# Side-chain changes in a minibinder against a Pleocyemata glucuronosyltransferase

This site on a glucuronosyltransferase from Pleocyemata asks a binder to satisfy several kinds of chemistry at once. Its strands need backbone hydrogen-bond partners, its aromatic and aliphatic side chains need cover from water, and charged residues line its margins. The starting 73-residue minibinder offers three helices and a strand that runs between two of the target's strands. All structures and effects on binding described here are computed estimates, and none has been measured.

Target sequence: MIQCVSLTHRYRTILVQVFASLKQRVLWKWDKDTMDDLPPNVRLGKWLPQQDILGDPRLRLFITHGGLLSTLESMYHGVSVLGIPVFADQQSNMIKVQRDGWGKVLFWDQLTFDNLKNTIDIVMNDKHES

Starting binder: SEFMRLLRRFFRIKRRIRRGGPTPALMRELFEVEQEIMDIIAEASGGIPFPIFFLLDPDEDLSEEEFWARILN

Co-folded model of the target and the binder:
């Protein structure tokens, strides 16, 4: 059985508030027109060169749904991952990633400002311990 | 529906990978189908995009425009 997860206005608000608190610059894949009230450190992009970004030495964290290709690409580039699964095998991929020390997993229905912010801090500050 | 058709295709590709191992063609097809499914989910949620974010350290030597030009170029 496939579980579908819908993003809501509340979870978008949590994301924006957490990102605004970061000193990092955030690139958000966004395929609609615009988003109101973006923090100055957040930029939207519809067509993102994911492979080039994953290879950029400034990249601290890749936040993704946890699809197979995305997790393999992040492992290839040695990039820490935070997964927020949506459907299918994404959850199991991220559980394996977390078990192996490459990242963390959070779930949409449990997402709060605090757990997202704390998890981001943990994953970005972990040395390459894998 | 289109969503259900894509889901069936997604799981068919997963079965092929499980049985015969991944190939570049299968991985590319899986990625494309996954992207289409995620686009439908994003549209159904009122346009909130799929959660793909990159967190990058700023470069003190670059202006904001120069920084983004290098990343998005």
């Amino acid at each position: 059985m496939i579980q579908c997860v819908s993003l809501t206005h509340r979870y978008r608000t949590i994301l924006v508030q957490v990102f605004a608190s970061l000193k990092q610059r955030v690139l958000w894949k966004w395929d609609k027109d615009t988003m109101d009230d973006l923090p100055p450190n957040v930029r939207l992009g519809k067509w993102l060169p994911q492979q080039d970004i994953l290879g950029d030495p400034r990249l601290r964290l890749f936040i993704t749904h946890g699809g197979l290709l995305s997790t393999l690409e992040s492992m290839y580039h040695g990039v820490s991952v935070l997964g927020i699964p949506v459907f299918a095998d994404q959850q199991s991929n991220m559980i394996k990633v977390q078990r192996d020390g490459w990242g963390k997993v959070l779930f949409w229905d449990q997402l709060t400002f605090d757990n997202l912010k704390n998890t981001i801090d943990i994953v970005m500050n972990d040395k390459h311990e894998s | 529906s289109e969503f259900m058709r894509l889901l069936r295709r997604f799981f068919r590709i997963k079965r092929r990978i499980r049985r015969g191992g991944p190939t570049p063609a299968l991985m590319r097809e899986l990625f494309e189908v996954e992207q289409e499914i995620m686009d439908i989910i994003a549209e159904a949620s009122g346009g909130i995009p799929f959660p793909i974010f990159f967190l990058l350290d700023p470069d003190e030597d670059l202006s904001e425009e120069e920084f983004w030009a290098r990343i998005l170029n």

Each variant is compared with the baseline, the best design up to that point.

## Phenylalanine 53 to valine and proline 58 to alanine

The modelled interaction stays about as strong, and the baseline stands. On the binder's strand, Val53 no longer reaches target Leu15 and Val26 but keeps Phe19, Trp28 and Ile63, which may suffice here. In the following loop, binder Ala58 meets target Arg25 as proline does.

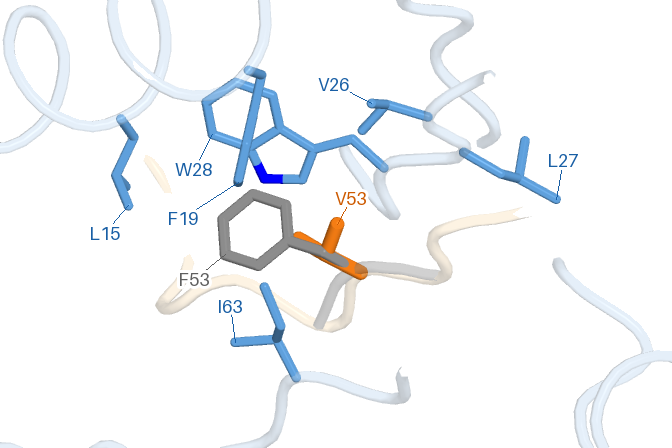
Phenylalanine 53 to valine near target Leu15, Phe19 and Trp28, with the old side chain gray, the new one orange and target residues blue. Only one of the repeated predictions is pictured each time, with dashes for its possible hydrogen bonds; the text follows the consensus of the predictions, so the two can differ.

## Glutamate 34 to alanine and proline 51 to serine

This pair is computed to be roughly neutral and is not kept. Ala34, in the binder's second helix, gives up a hydrogen bond to target Gln90 but also removes a negative charge near Asp89, effects that may cancel. Binder Ser51, in the loop before the strand, trades packing against target Trp108 for a hydrogen bond to Trp28.

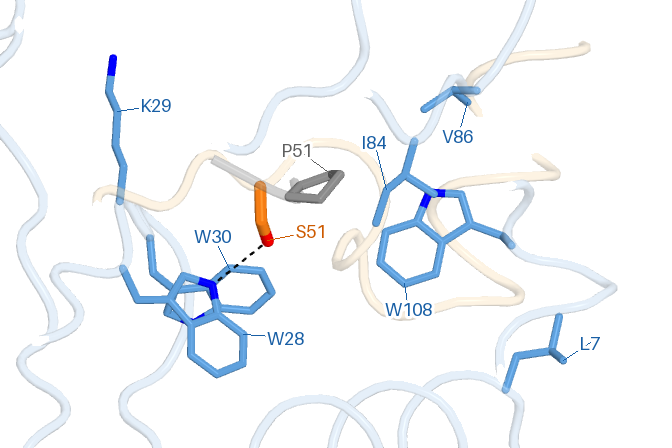
Proline 51 to serine, with target Trp28, Trp30 and Trp108.

## Phenylalanine 53 to isoleucine and leucine 56 to phenylalanine

Predicted binding hardly moves, so the baseline remains. Binder Ile53 loses target Leu15 and Val26, while Phe56, at the end of the same strand, adds target Leu27 and Ile53. Nonpolar contact gained in one place may offset that lost in the other.

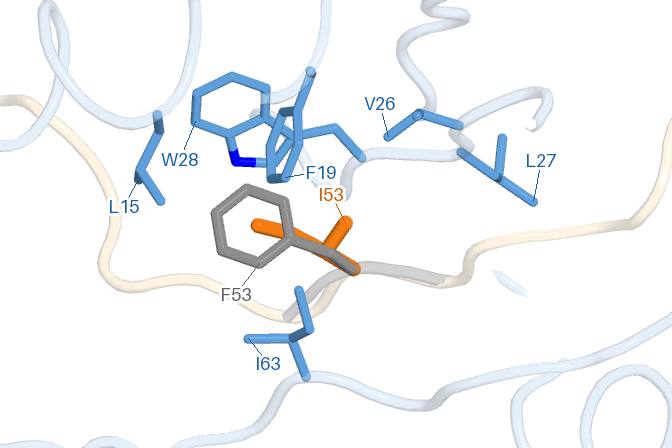
Phenylalanine 53 to isoleucine, with target Leu15, Phe19 and Val26.

## Serine 45 to asparagine and isoleucine 48 to phenylalanine

The modelled interaction gets stronger, and this variant becomes the baseline. Both positions lie in the loop before the binder's strand. Isoleucine only grazes target Thr8, whereas the larger phenylalanine rests against Thr8, Tyr11 and Trp108. Binder Asn45 merely brushes the target's N-terminal residues, so aromatic packing is the likelier explanation, although the changes are not separated.

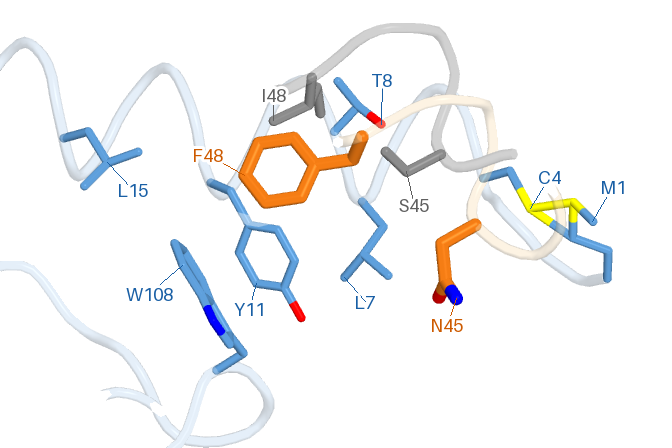
Isoleucine 48 to phenylalanine and serine 45 to asparagine, with target Thr8, Tyr11 and Trp108.

## Leucine 7 to isoleucine and methionine 38 to tyrosine

This variant is expected to be a much weaker binder and is dropped. Ile7, in the binder's first helix, nearly loses target Phe87. In the second helix, Tyr38 loses target Val86 and hydrogen-bonds to Gln90, while binder Glu34 loses its own bond to that residue. The original, more flexible side chains may fit this nonpolar loop better.

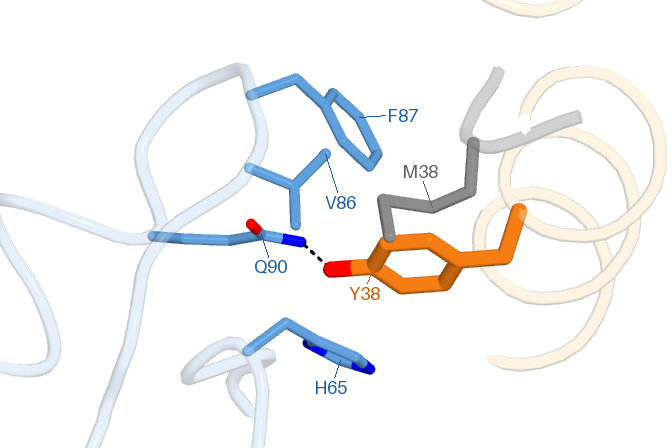
Methionine 38 to tyrosine, with target His65, Val86, Phe87 and Gln90.

## Phenylalanine 50 to leucine and aspartate 59 to asparagine

The computed effect is strongly unfavorable, leaving the baseline in place. The binder's loop residue Phe50 lies against target Val86 and Trp108, and leucine holds neither. Beyond the strand, uncharged binder Asn59 forfeits a salt bridge to target Arg58. Either loss could contribute.

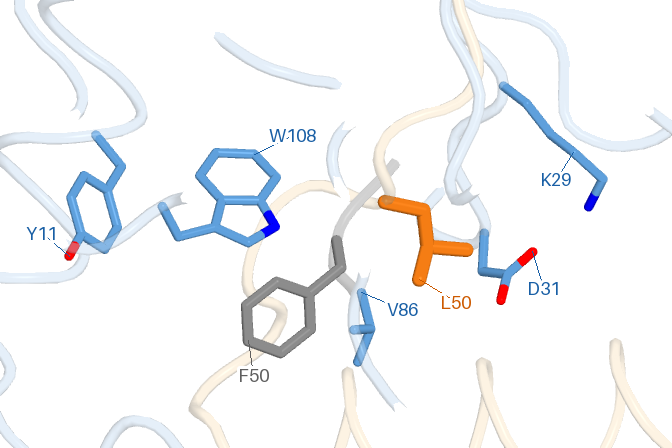
Phenylalanine 50 to leucine, with target Lys29, Val86 and Trp108.

## Phenylalanine 54 to glutamine and leucine 56 to methionine

Modelled strength is essentially unchanged, and neither change is kept. This is surprising, because Phe54, midway along the binder's strand, fills a largely nonpolar pocket. Glutamine loses target Leu27, Leu48, Gln50 and Leu54 as packing partners, yet still reaches Ile53, Leu59 and Phe62. Binder Met56 adds target Asp56, and both positions retain their backbone hydrogen bonds.

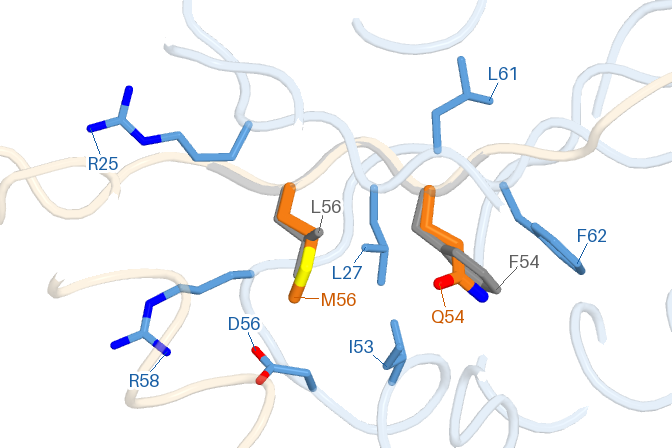
Phenylalanine 54 to glutamine and leucine 56 to methionine, with target Leu27, Ile53, Asp56 and Phe62.

## Leucine 56 to methionine and glutamate 64 to valine

The variant is expected to bind about as well as the baseline, which is retained. Binder Met56 adds target Ile53 and Asp56, and Val64, in the third helix, settles against target Arg25. These extra contacts bring no evident predicted benefit.

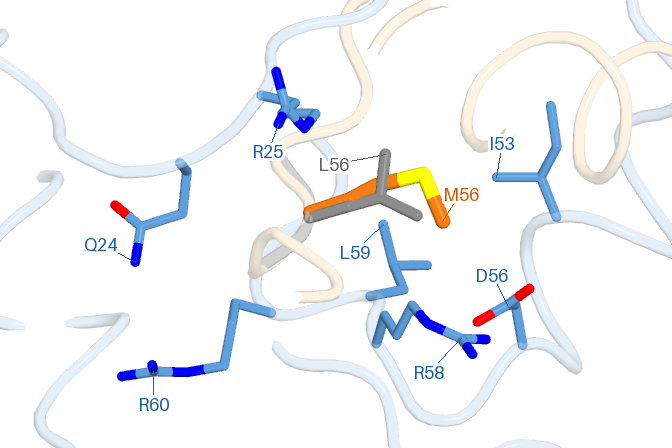
Leucine 56 to methionine, with target Ile53, Asp56, Arg58 and Leu59.

## Phenylalanine 48 to histidine and phenylalanine 67 to aspartate

Here the modelled interaction gets weaker, and the variant is set aside. The smaller, more polar binder His48 keeps target Thr8 but loses Tyr11 and Trp108. Asp67, in the binder's third helix, forms salt bridges with target Arg25 and Arg58, which apparently do not make up for the lost aromatic packing.

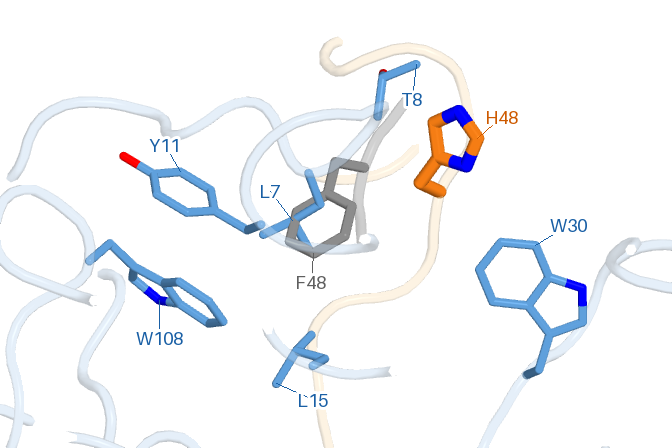
Phenylalanine 48 to histidine, with target Thr8, Tyr11 and Trp108.

## Alanine 44 to threonine and isoleucine 52 to leucine

Together these changes are computed to be unfavorable and are discarded. Thr44, ending the binder's second helix, loses faint contacts with target Met1 and Cys4. Binder Leu52 keeps isoleucine's partners, target Lys29, Phe62 and Thr64, so the contacts explain little. Isoleucine's branching next to the backbone generally suits strands and may matter here.

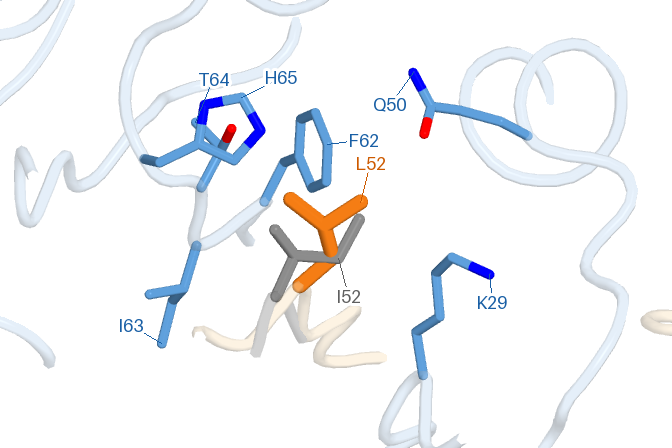
Isoleucine 52 to leucine, with target Lys29, Phe62 and Thr64.

## Phenylalanine 53 to proline and glutamate 64 to valine

The modelled interaction gets far weaker, so the baseline holds. Binder Pro53 loses target Leu15, and the neighboring Ile52 loses its backbone hydrogen bond to target Lys29. Binder Val64 only skims target Arg25 and was tolerated earlier. Suspicion therefore falls on proline, whose ring restricts the backbone and may distort the strand.

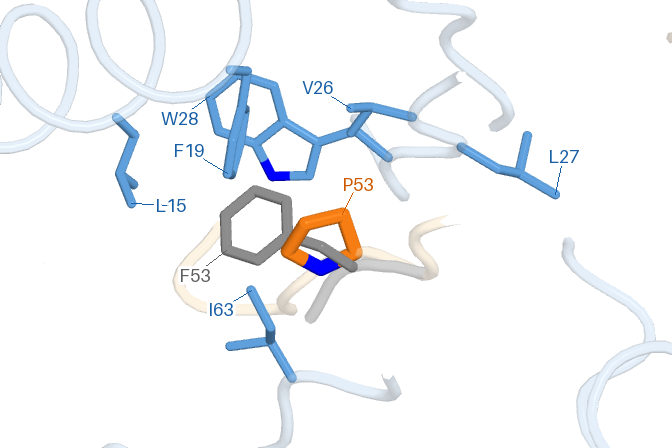
Phenylalanine 53 to proline, with target Leu15, Phe19, Trp28 and Ile63.

## Glutamate 43 to asparagine and phenylalanine 67 to tyrosine

A weaker binder is expected, and the pair is not adopted. Position 43, in the binder's second helix, has no stable partner before or after. Binder Tyr67 keeps target Arg25 and Arg58 and adds a hydrogen bond involving backbone with the latter, but binder Asp59 loses its salt bridge to Arg58. That exchange may be a poor one.

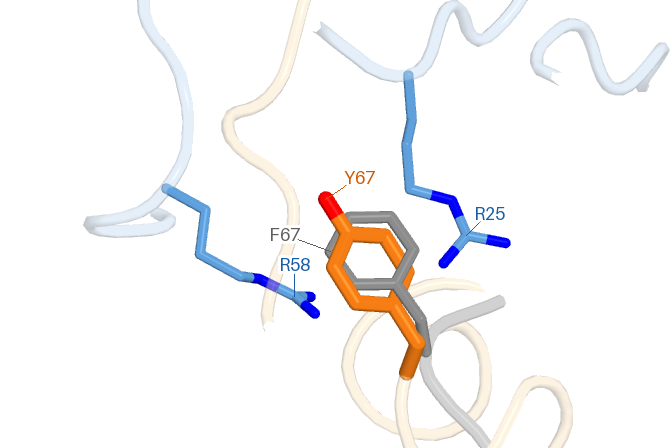
Phenylalanine 67 to tyrosine, with target Arg25 and Arg58.

## Proline 51 to glutamate and phenylalanine 54 to serine

This combination is computed to be unfavorable, and the baseline persists. Binder Glu51 gains a salt bridge to target Lys29 but abandons Trp28, Trp30 and Trp108. Binder Ser54 keeps only its backbone bond to target Leu27. Unlike glutamine, serine seems too short to reach the pocket walls, though either change could be responsible.

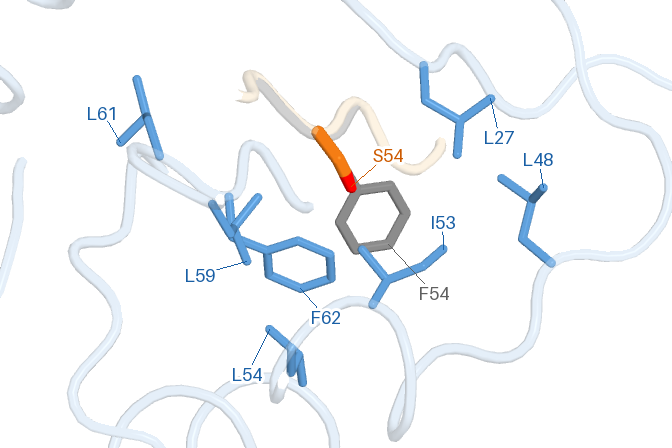
Phenylalanine 54 to serine, with target Leu27, Ile53, Leu59 and Phe62.

## Methionine 27 to leucine and phenylalanine 31 to histidine

The result is expected to be a stronger binder and becomes the baseline. In the binder's second helix, Leu27 keeps target Leu68 and Leu69 and adds Leu72, while His31 preserves the contact with target Leu69. Binder Ile17 also gains target Leu68. Fuller coverage of this leucine patch plausibly explains the pair's effect.

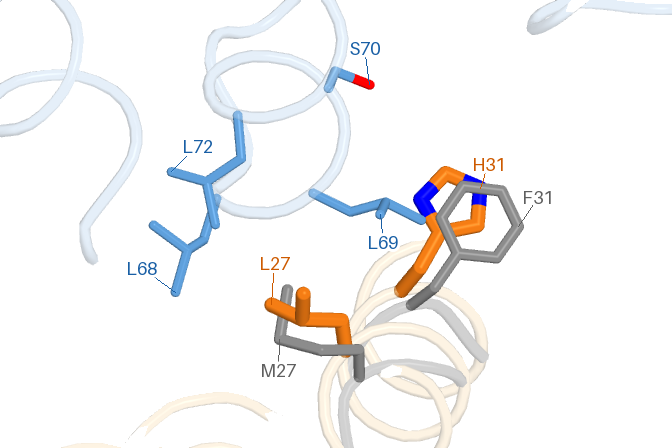
Methionine 27 to leucine and phenylalanine 31 to histidine, with target Leu68, Leu69 and Leu72.

## Glutamine 35 to glutamate and leucine 56 to phenylalanine

Binding is predicted to be much weaker, and both changes are dropped. Glu35, in the binder's second helix, gains a hydrogen bond to target His65, and binder Phe56 again adds target Leu27 and Ile53. Elsewhere, binder Phe50 loses its hydrogen bond to His65, and binder Ile17 leaves target Leu68. The local gains may disturb the wider fit, but the size of the decline is unexplained.

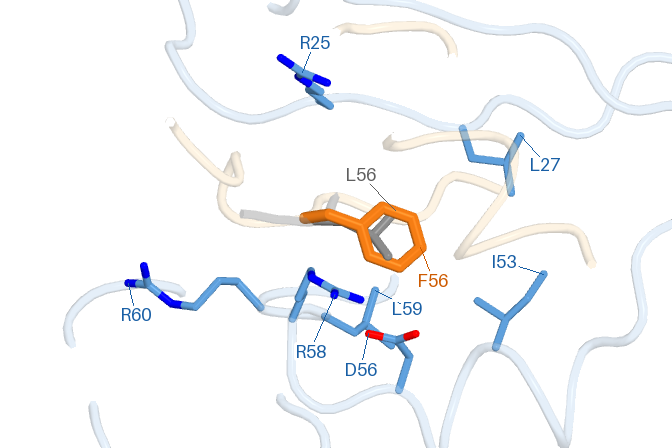
Leucine 56 to phenylalanine, with target Leu27, Ile53, Arg58 and Leu59.

## Phenylalanine 53 to isoleucine and aspartate 57 to asparagine

The modelled interaction weakens, and the baseline is kept. Binder Ile53 again falls short of target Leu15 and Val26. Just past the strand, binder Asn57 preserves hydrogen bonds to target Gln24 and Arg58 but cannot form aspartate's salt bridge with Arg60. Both the lost bulk and the lost charge may count.

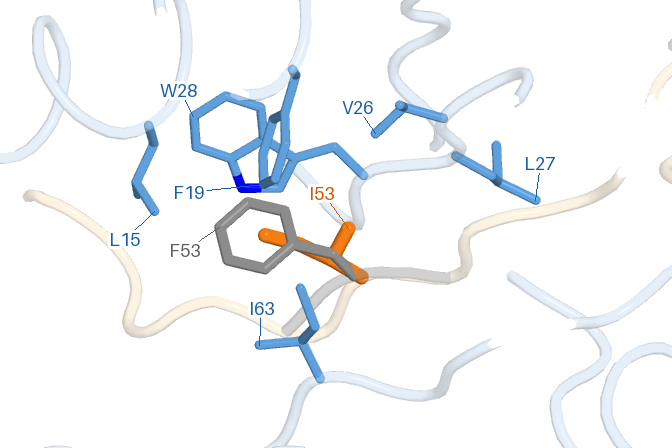
Phenylalanine 53 to isoleucine, with target Leu15, Val26 and Ile63.

## Tryptophan 68 to phenylalanine and arginine 70 to serine

These changes are computed to be favorable and are carried forward. In the binder's third helix, Phe68 keeps target Arg25, Val26, Leu27 and Arg43 and adds Asn41 and Val42, suggesting that the smaller ring seats more closely. Binder Ser70 hydrogen-bonds to target Arg58, replacing an arginine that has no stable partner and could repel it.

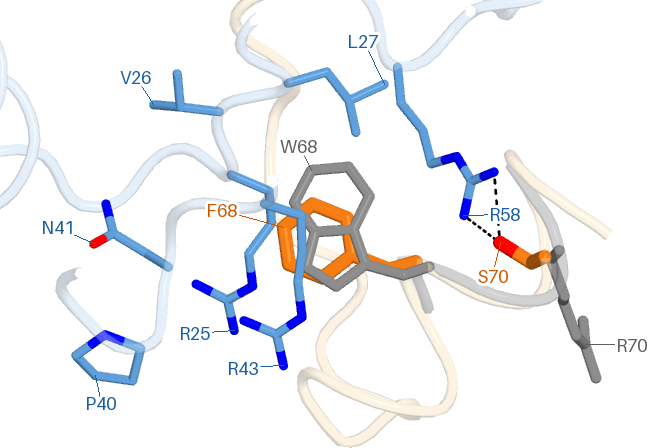
Tryptophan 68 to phenylalanine and arginine 70 to serine, with target Arg25, Asn41, Arg43 and Arg58.

## Phenylalanine 53 to isoleucine and leucine 56 to phenylalanine

On the present baseline, this pair is expected to give a weaker binder and is not retained. Binder Ile53 loses target Leu15, while binder Phe56 adds target Arg25 and Ile53 but loses Asp56. The same pair was neutral in the starting design. Binder Leu56 now reaches target Leu27 itself, so the ring may have less to offer.

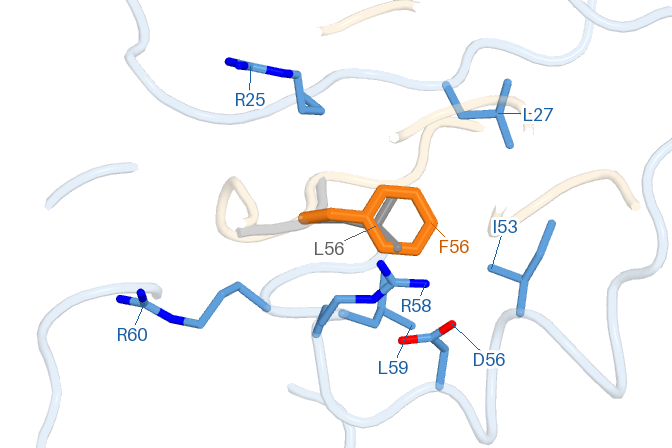
Leucine 56 to phenylalanine, with target Arg25, Leu27, Ile53 and Asp56.

## Proline 49 to valine and phenylalanine 53 to leucine

The modelled interaction gets much weaker, and the baseline stays. Binder Val49 keeps target Trp30 and Lys32, but nearby binder Pro51 loses target Trp28 and Trp30. Binder Leu53 loses target Leu15, as earlier replacements do with milder outcomes in several cases. Removing proline may therefore add to the damage by loosening the loop.

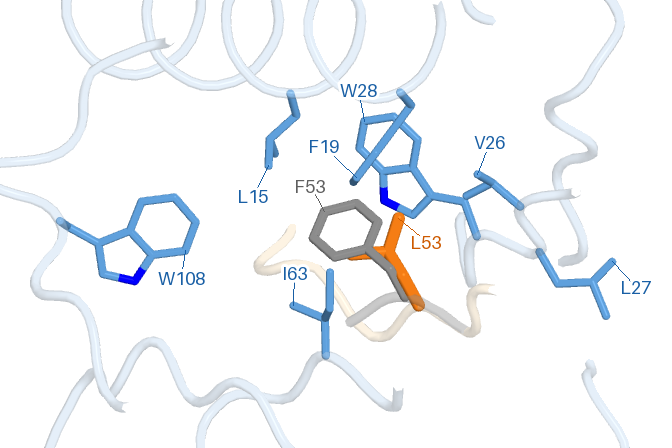
Phenylalanine 53 to leucine, with target Leu15, Phe19, Trp28 and Ile63.

## The final design

The best design combines serine 45 to asparagine, isoleucine 48 to phenylalanine, methionine 27 to leucine, phenylalanine 31 to histidine, tryptophan 68 to phenylalanine and arginine 70 to serine. It is expected to be a much stronger binder than the starting design, and its interface is predicted with confidence.

Final binder: SEFMRLLRRFFRIKRRIRRGGPTPALLRELHEVEQEIMDIIAEANGGFPFPIFFLLDPDEDLSEEEFFASILN

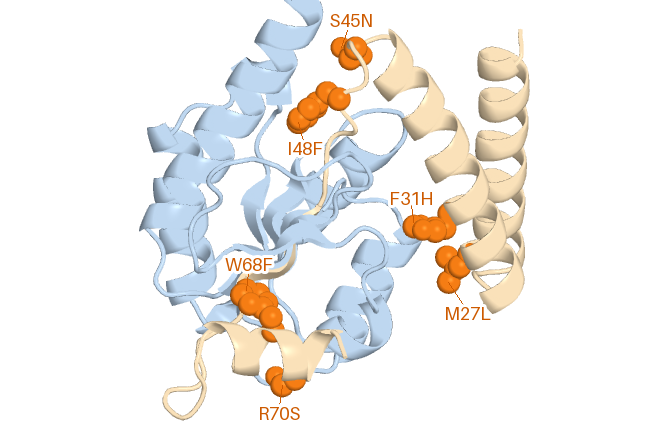
The final complex, with the target pale blue, the binder pale orange and side chains that differ from the start as orange spheres.

## What this target wants from a binder

The predictions favor an intact binder strand at positions 52 to 56, hydrogen-bonded to the target backbone on both sides. Ile52, Phe53, Phe54 and Leu55 supply its nonpolar packing, and position 56 accepts leucine or methionine. In the preceding loop, the models favor phenylalanines at 48 and 50 and prolines at 49 and 51, covering target Tyr11, Trp28, Trp30 and Trp108.

On the binder's helices, the favored set is Leu27 with His31 over the target's leucine patch, Leu7 and Met38 against target Phe87, and Phe67 and Phe68 against target Arg25. Binder Asp57 suits target Arg60, and binder Ser70 suits target Arg58.

The predictions argue against proline within the strand, smaller or polar replacements for the loop's phenylalanines, neutralizing the binder's aspartates at 57 and 59, and trading broad packing for salt bridges. Because every variant carries two changes, these preferences for individual positions remain inferences.